Substitutions in a minibinder against an IS30 family transposase

Target, an IS30 family transposase sequence from Gammaproteobacteria: MPEELRIVHRPEEVQTRLVPGHWEGDLIKGAFNRSCVGTLVERKTRFVVLCRMDGCTAADALEGFTRQMKKLPASMRTSLTYDRGTELTCYAELMQGLNIDVWFADPHAPWQRGSNENTNGLLRQFLPKGADLSTVSQEYLNHIALLMNTRPRQTLGWKTPSEAMEKEIAALKSRVALES

Starting binder, 69 residues: EFEQSKIQKDEDGIHYTASRYKDKKGKEQYFAGVFDADDNEYYVKITAEDMEEYNGDLERLKSIVKRKR

Predicted complex (target, then binder):
Amino acid sequence: MPEELRIVHRPEEVQTRLVPGHWEGDLIKGAFNRSCVGTLVERKTRFVVLCRMDGCTAADALEGFTRQMKKLPASMRTSLTYDRGTELTCYAELMQGLNIDVWFADPHAPWQRGSNENTNGLLRQFLPKGADLSTVSQEYLNHIALLMNTRPRQTLGWKTPSEAMEKEIAALKSRVALES
Amino acid sequence: EFEQSKIQKDEDGIHYTASRYKDKKGKEQYFAGVFDADDNEYYVKITAEDMEEYNGDLERLKSIVKRKR
């Protein structure tokens, strides 16, 4: 793992959860660690994106994260923090394909990975540990994400992650329109 | 392809929802969601019969969740 990509070098704005566009990424593994679903949680809004993957290799993760993150406005995808660098060995191609920064969490500092860990625990209720997760459709994963994104969160003043995300996108578009 | 009930809150501040997902083949799945804060939340898979029993009645939804948990 390159030293310059360690989370300690991450800009302060990414650490505070006050600026949109910063995501936490992880993999949920299926039977025998041979299948995966990618999870992405936006740090400010708690918005969840789930990524179907054909398998659990670095190439599979690259494809899945790239495909799903490209659906986001570029202004809402500025960085990705990931806690298991060995699962994301294609990080350079991901950074290039999405034009984003990638940061890696310190394995001895678990407090750096809070948002995605909670999401993964909830997802196990839909995605059993012993299952072949490659059989799950992207459509079904989008539905699971929607359940989470339409639930009001106390930390968001009882707004949903979807509402918070829409507000942030609208605010960014207004600022760009006025500055152009 | 996705429908969710209004969120209903009991006297203890616990929130409940019921939802329906219908895939491209017309196959339906149903879920009950339970939460009070981000740390205390879960979903249970429920049946079409459970959705008929619920019929918008919070006490029935709570009973369904207890049976399925």

The target site comprises helical residues, including Leu122, Gln125, Phe126, Glu139, His143, Leu146, Leu147 and Thr150, together with Arg46 on a strand and a loop region from Arg151 to Trp158. All structures and binding outcomes here are computed predictions, not measurements. Each mutant is made from, and compared with, the best design so far, called the reference. The first reference is the starting binder, whose position on the target is uncertain.

1. The D23E/D36E/Y43E form of the binder is predicted to grip the target less tightly. Two strand aspartates lengthen, and an aromatic ring on strand 5 gives way to a carboxylate. Neither design docks reliably, so contacts cannot explain the loss.

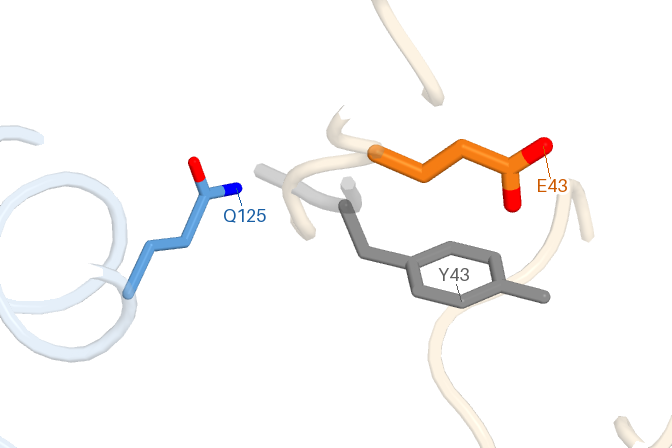
Y43E near target Gln125, with the old binder laid onto the new pose; old side chains are gray, new ones orange and target residues blue. Throughout, dashed lines are the polar contacts of just the one model drawn; only those that persist from model to model count as bonds in the text.

2. The E1H/V34G/D38R mutant's affinity is estimated to be lower than that of the reference. Two acidic side chains are lost, and glycine may loosen strand 4, but the mutant has no settled placement against which to check this.

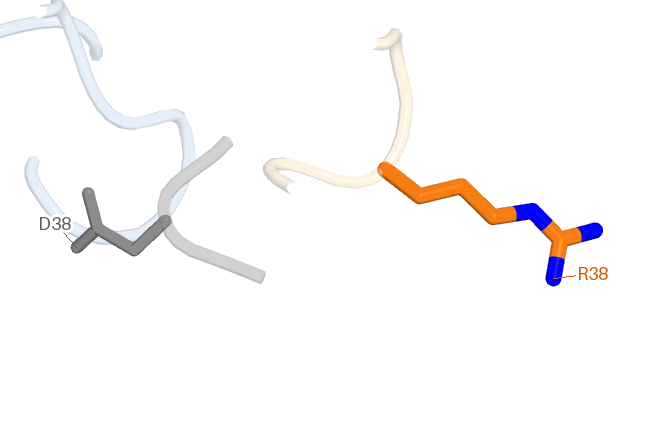
D38R, with the old binder laid onto the new pose and no target residue close enough to draw.

3. The binder is changed by F2Q/E41M, and predicted binding is impaired. Strand 1 loses an aromatic ring and strand 5 a negative charge. The docking remains uncertain, leaving the cause open.

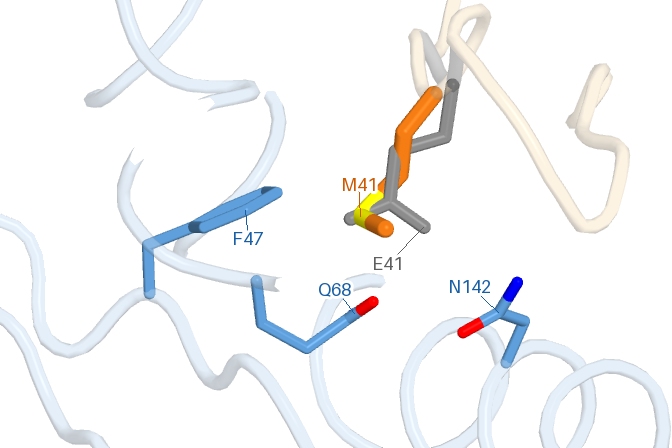
E41M with target Phe47, Gln68 and Asn142, the old binder laid onto the new pose.

4. The K22E/F35H form is expected to hold the target less tightly. A charge is reversed on strand 3, and a ring on strand 4 becomes smaller and more polar. Again there are no dependable contacts to compare.

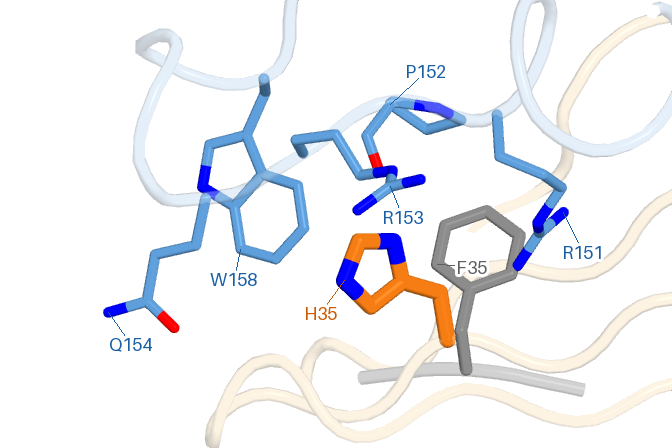
F35H with target Arg151 to Gln154 and Trp158.

5. The estimated affinity of Y42H/Y43K falls below that of the reference. Replacing both neighboring tyrosines strips aromatic surface from strand 5, though the unresolved binding mode prevents a structural explanation.

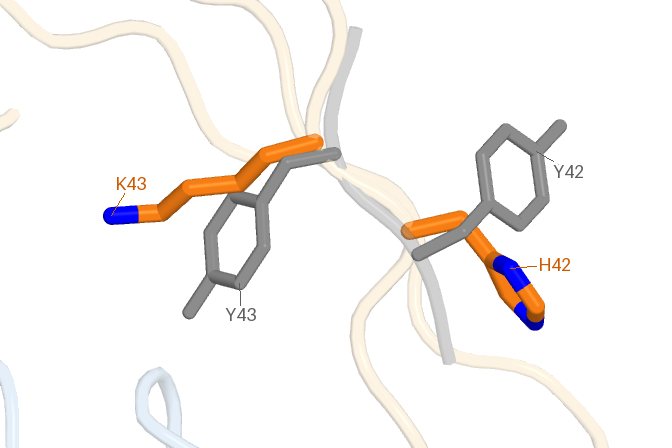
Y43K and Y42H, with the old binder laid onto the new pose and no target residue within drawing range.

6. The binder receives F35H/Y43F, and the computed result is weaker binding. Both positions keep a ring, with the first gaining polarity and the second losing its hydroxyl. The model still cannot place the binder with confidence.

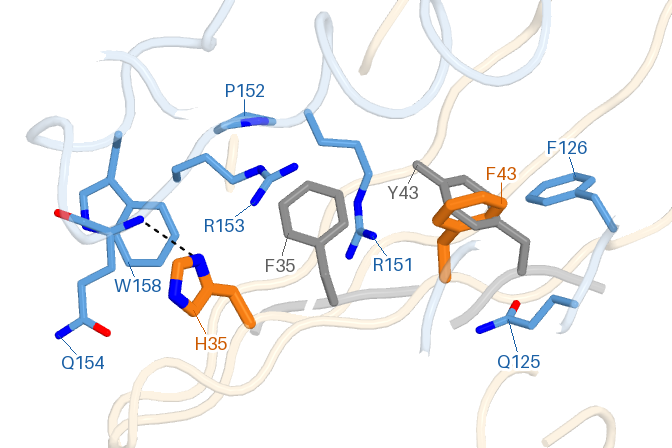
Y43F and F35H with target Gln125, Phe126, Arg151 to Gln154 and Trp158.

7. The I7S/K24R form is predicted to grip less tightly. One loop loses a hydrophobic side chain, while another keeps its positive charge in a bulkier group. No reliable interface emerges, and the starting binder remains the reference.

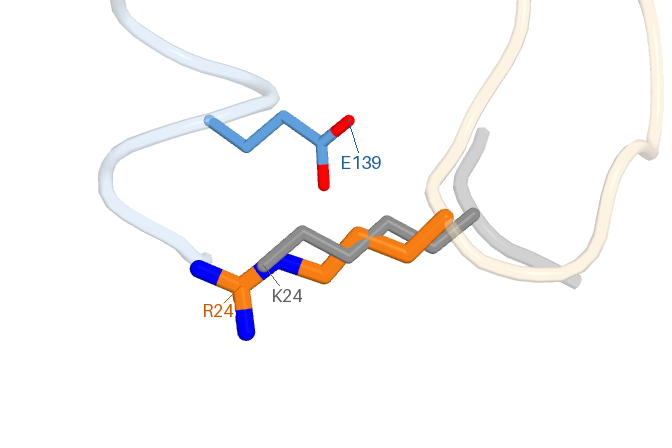
K24R beside target Glu139.

8. The D23N/E28Y/A37E mutant's affinity is estimated to exceed that of the reference, and a defined complex appears. The binder's loop residue Glu37 rests against target Trp158, Asn23 grazes target Glu139, and Tyr28 has no consistent partner. Removing a negative charge near Glu139 may relieve repulsion, although no substitution is tested alone. All three are carried forward.

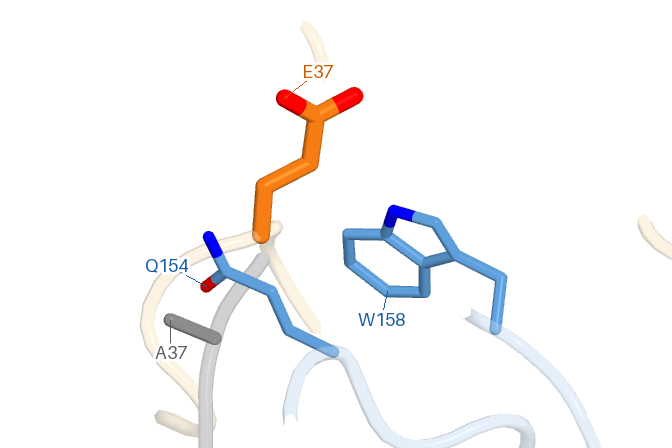
A37E with target Gln154 and Trp158.

9. The binder is changed by F2I/F31Y, and predicted binding is impaired. In the reference, binder Phe2 lies against target His143, Leu146, Leu147 and Thr150, while binder Phe31 meets target Phe126, Tyr140, His143 and Leu147. The mutant loses this defined placement. Isoleucine may cover the helix less well, or the added hydroxyl may suit the largely nonpolar patch poorly.

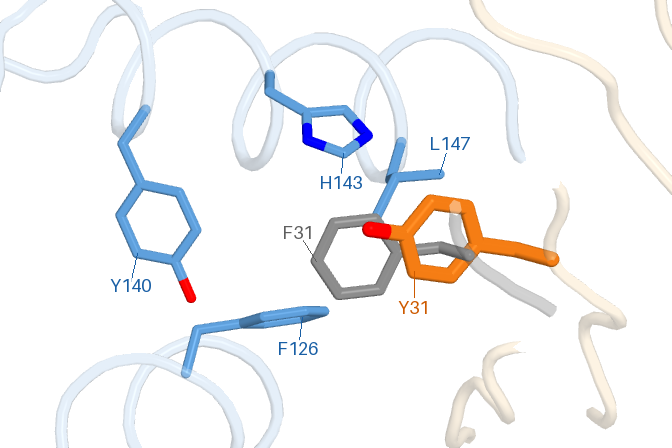
F31Y with target Phe126, Tyr140, His143 and Leu147.

10. The F2L/N23R/Q29R form is expected to grip far less tightly, and its docking is uncertain. The binder again loses the Phe2 ring from the target helix. Long, charged arginines also replace Asn23, which brushed target Glu139, and Gln29, which brushed target Tyr140 and His143. Poorer packing or crowding could be responsible.

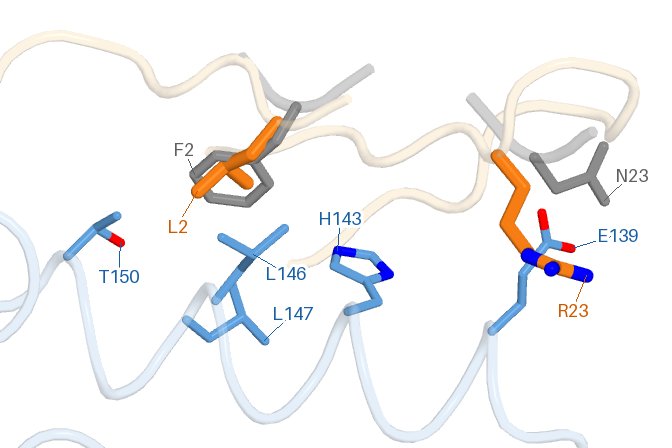
F2L and N23R with target Glu139, His143, Leu146, Leu147 and Thr150, the mutant laid onto the earlier design's pose.

11. The T17I/I46L mutant's affinity is estimated to be far higher than that of the reference. Neither binder position, on strand 3 and in a loop respectively, contacts the target consistently before or after. Elsewhere, binder Tyr21 gains a hydrogen bond to target Glu139, and binder Asp39 settles against target Arg153 and Gln154. The effect appears indirect, perhaps through the binder's own packing. This mutant becomes the reference.

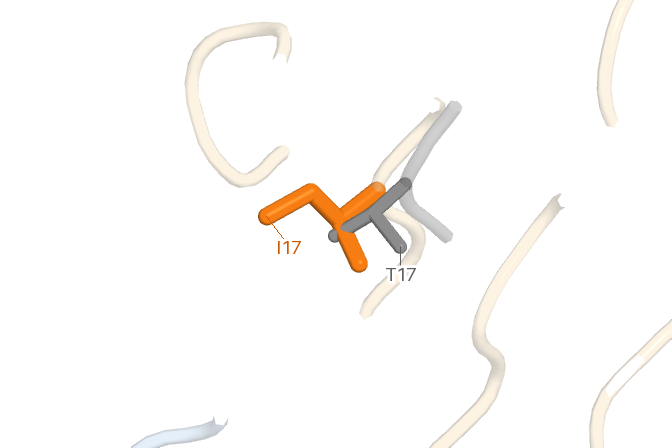
T17I, with no target residue near enough to draw.

12. The binder receives F31A/D39N, and predicted binding is severely impaired, with no reliable docking. Alanine removes the ring that covered target Phe126, His143 and Leu147. Binder Asp39 formed a salt bridge with target Arg151 and hydrogen bonds to the backbone of target Gln154 and Thr155. Asparagine has a similar shape but no charge for that bridge. Either loss could be costly.

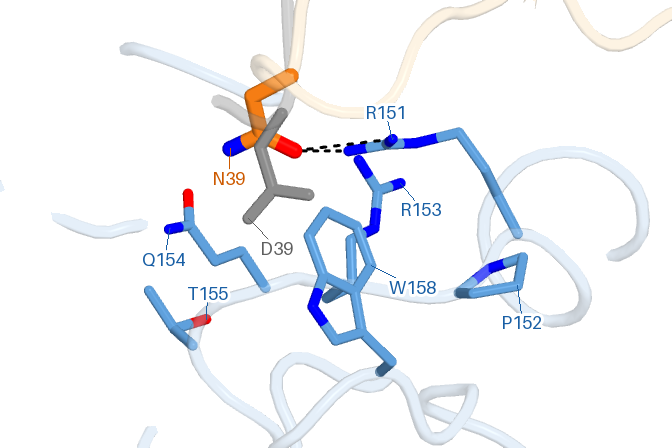
D39N with target Arg151 to Thr155 and Trp158.

13. The K24D/Y43F form is predicted to grip far less tightly and has no settled placement. Binder Lys24 lay against target Glu139 and bonded to it through its backbone, so aspartate there may be repelled. Binder Tyr43 contacted target Leu122, Phe126 and Leu147 and made a hydrogen bond to the Leu147 backbone. Phenylalanine keeps the ring but lacks the hydroxyl for that bond.

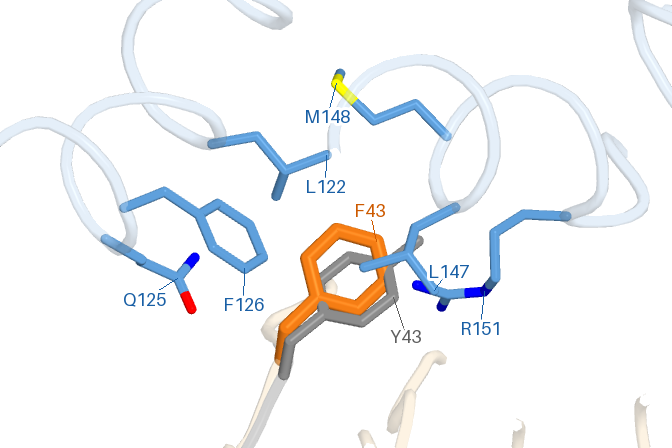
Y43F with target Leu122, Gln125, Phe126, Leu147, Met148 and Arg151.

14. The K24N/G33A mutant's affinity is estimated to be higher than that of the reference. Binder Asn24 keeps the backbone hydrogen bond to target Glu139 and adds one from its side chain, suggesting that a short neutral donor suits this carboxylate. Binder Ala33, on strand 4, lightly touches target Arg151, where glycine had no consistent contact.

Elsewhere, binder Gln4 gains a hydrogen bond to the target Thr150 backbone, and binder Asp39 a salt bridge with target Arg46. The binder gives up the contacts of Phe2 with target His143 and Gln29 with target Tyr140, plus the Asp39 bond to target Thr155. The two substitutions cannot be separated, and both enter the reference.

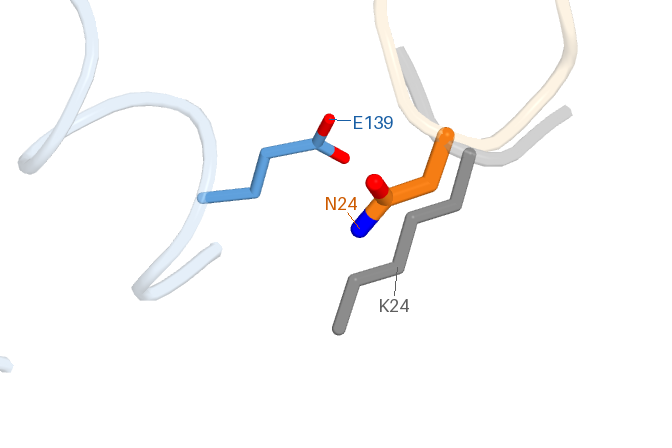
K24N beside target Glu139.

15. The binder is changed by Q29N/Y42H, and computed binding is strongly impaired, with the docking no longer defined. Binder Gln29 leaned on and hydrogen-bonded to target His143, which asparagine, one carbon shorter, may fail to reach. Binder Tyr42 only skimmed target Leu122 and Gln125, but its replacement may also contribute.

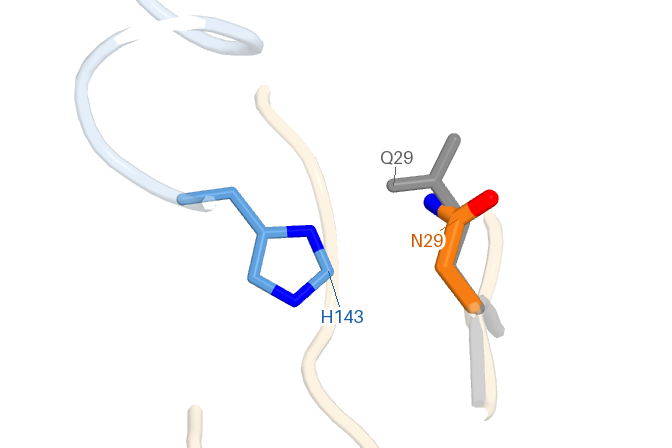
Q29N beside target His143, the mutant laid onto the earlier design's pose.

16. The D39E/Y42H form is expected to hold the target far less tightly. Binder Glu39 retains the salt bridge to target Arg46 but loses the bridge to Arg151, the packing against Arg153 and Gln154, and the bond to the Gln154 backbone. Binder Glu41 also stops packing against target Arg151, while binder Ile17 gains contact with target Pro152. Binder His42 keeps the light contacts of tyrosine. The pattern suggests that glutamate is too long for this loop, though it is not tested alone.

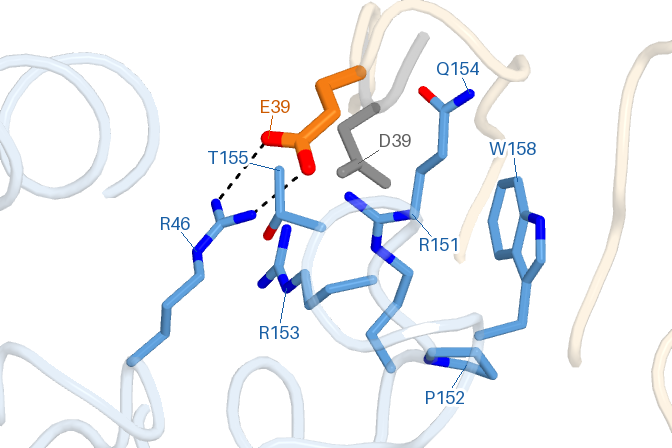
D39E with target Arg46, Arg151 to Thr155 and Trp158.

17. The estimated affinity of F2Y/E41M/Y43F is far below that of the reference, and its placement is unreliable. Methionine cannot reproduce the salt bridges from binder Glu41 to target Arg151 and Arg153. The binder also loses the Tyr43 hydroxyl again and gains one at position 2, beside target Leu146, Leu147 and Thr150. All three changes plausibly worsen the chemical match.

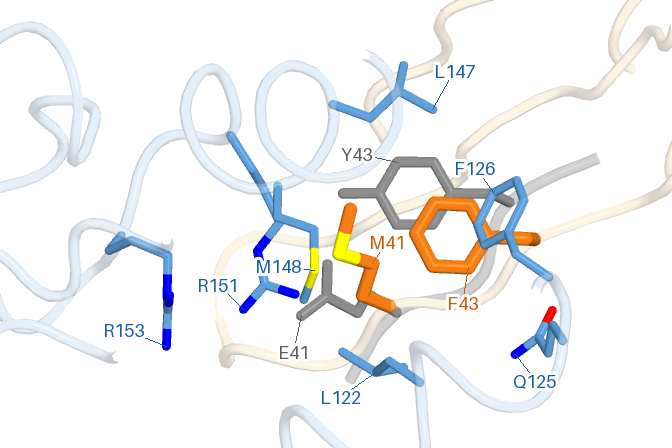
Y43F and E41M with target Leu122, Gln125, Phe126, Leu147, Met148, Arg151 and Arg153.

18. The binder receives N23L/N24D/F35Y, and predicted binding drops sharply, leaving no defined complex. Aspartate replaces the Asn24 hydrogen-bond donor with a charge likely to repel target Glu139, and leucine puts a nonpolar group near the same carboxylate. Binder Phe35 sat against target Arg151 and Trp158, where an extra hydroxyl may not fit.

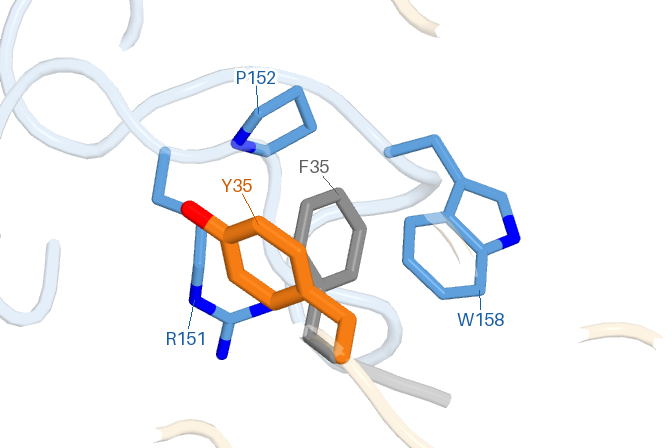
F35Y with target Arg151, Pro152 and Trp158, the mutant laid onto the earlier design's pose.

The best design overall is mutant 14, carrying T17I/D23N/K24N/E28Y/G33A/A37E/I46L. It is predicted to bind far more strongly than the starting binder, through a confidently modeled interface.

Final binder: EFEQSKIQKDEDGIHYIASRYKNNKGKYQYFAAVFDEDDNEYYVKLTAEDMEEYNGDLERLKSIVKRKR

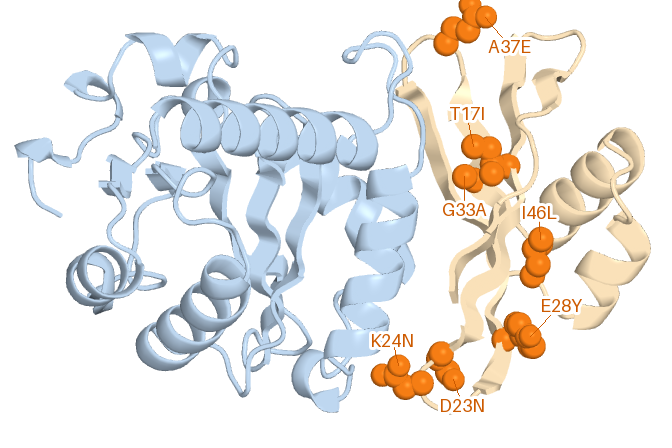
The final complex, with the target pale blue, the binder pale orange and side chains that differ from the start as orange spheres.

The predictions favor aromatic side chains over the target's helical surface. On the binder, Phe2 covers target Leu146, Leu147 and Thr150, and Phe31 covers target Phe126, His143 and Leu147. Binder Tyr43 lies across target Leu122, Phe126 and Leu147, bonding to Gln125 through its backbone and to the Leu147 backbone through its hydroxyl. Neutral hydrogen-bonding groups border this patch: binder Tyr21 and Asn24 engage target Glu139, Gln29 engages target His143, and Gln4 engages target Thr150.

At the target's arginine-rich loop, the predictions favor acidic partners, with binder Asp39 pairing with target Arg46 and Arg151, and binder Glu41 with target Arg151 and Arg153. Binder Phe35 and Glu37 add packing against target Trp158, and binder Ile7 against target Pro152. Binder Ile17 and Leu46 are worth keeping as a pair despite their lack of direct contact.

The predictions disfavor negative charge facing target Glu139, replacing the binder's phenylalanines at 2, 31 or 35, removing the Tyr43 hydroxyl, shortening Gln29, neutralizing Asp39 or Glu41, and lengthening Asp39. Because every mutant combines substitutions, these preferences remain inferences about individual positions.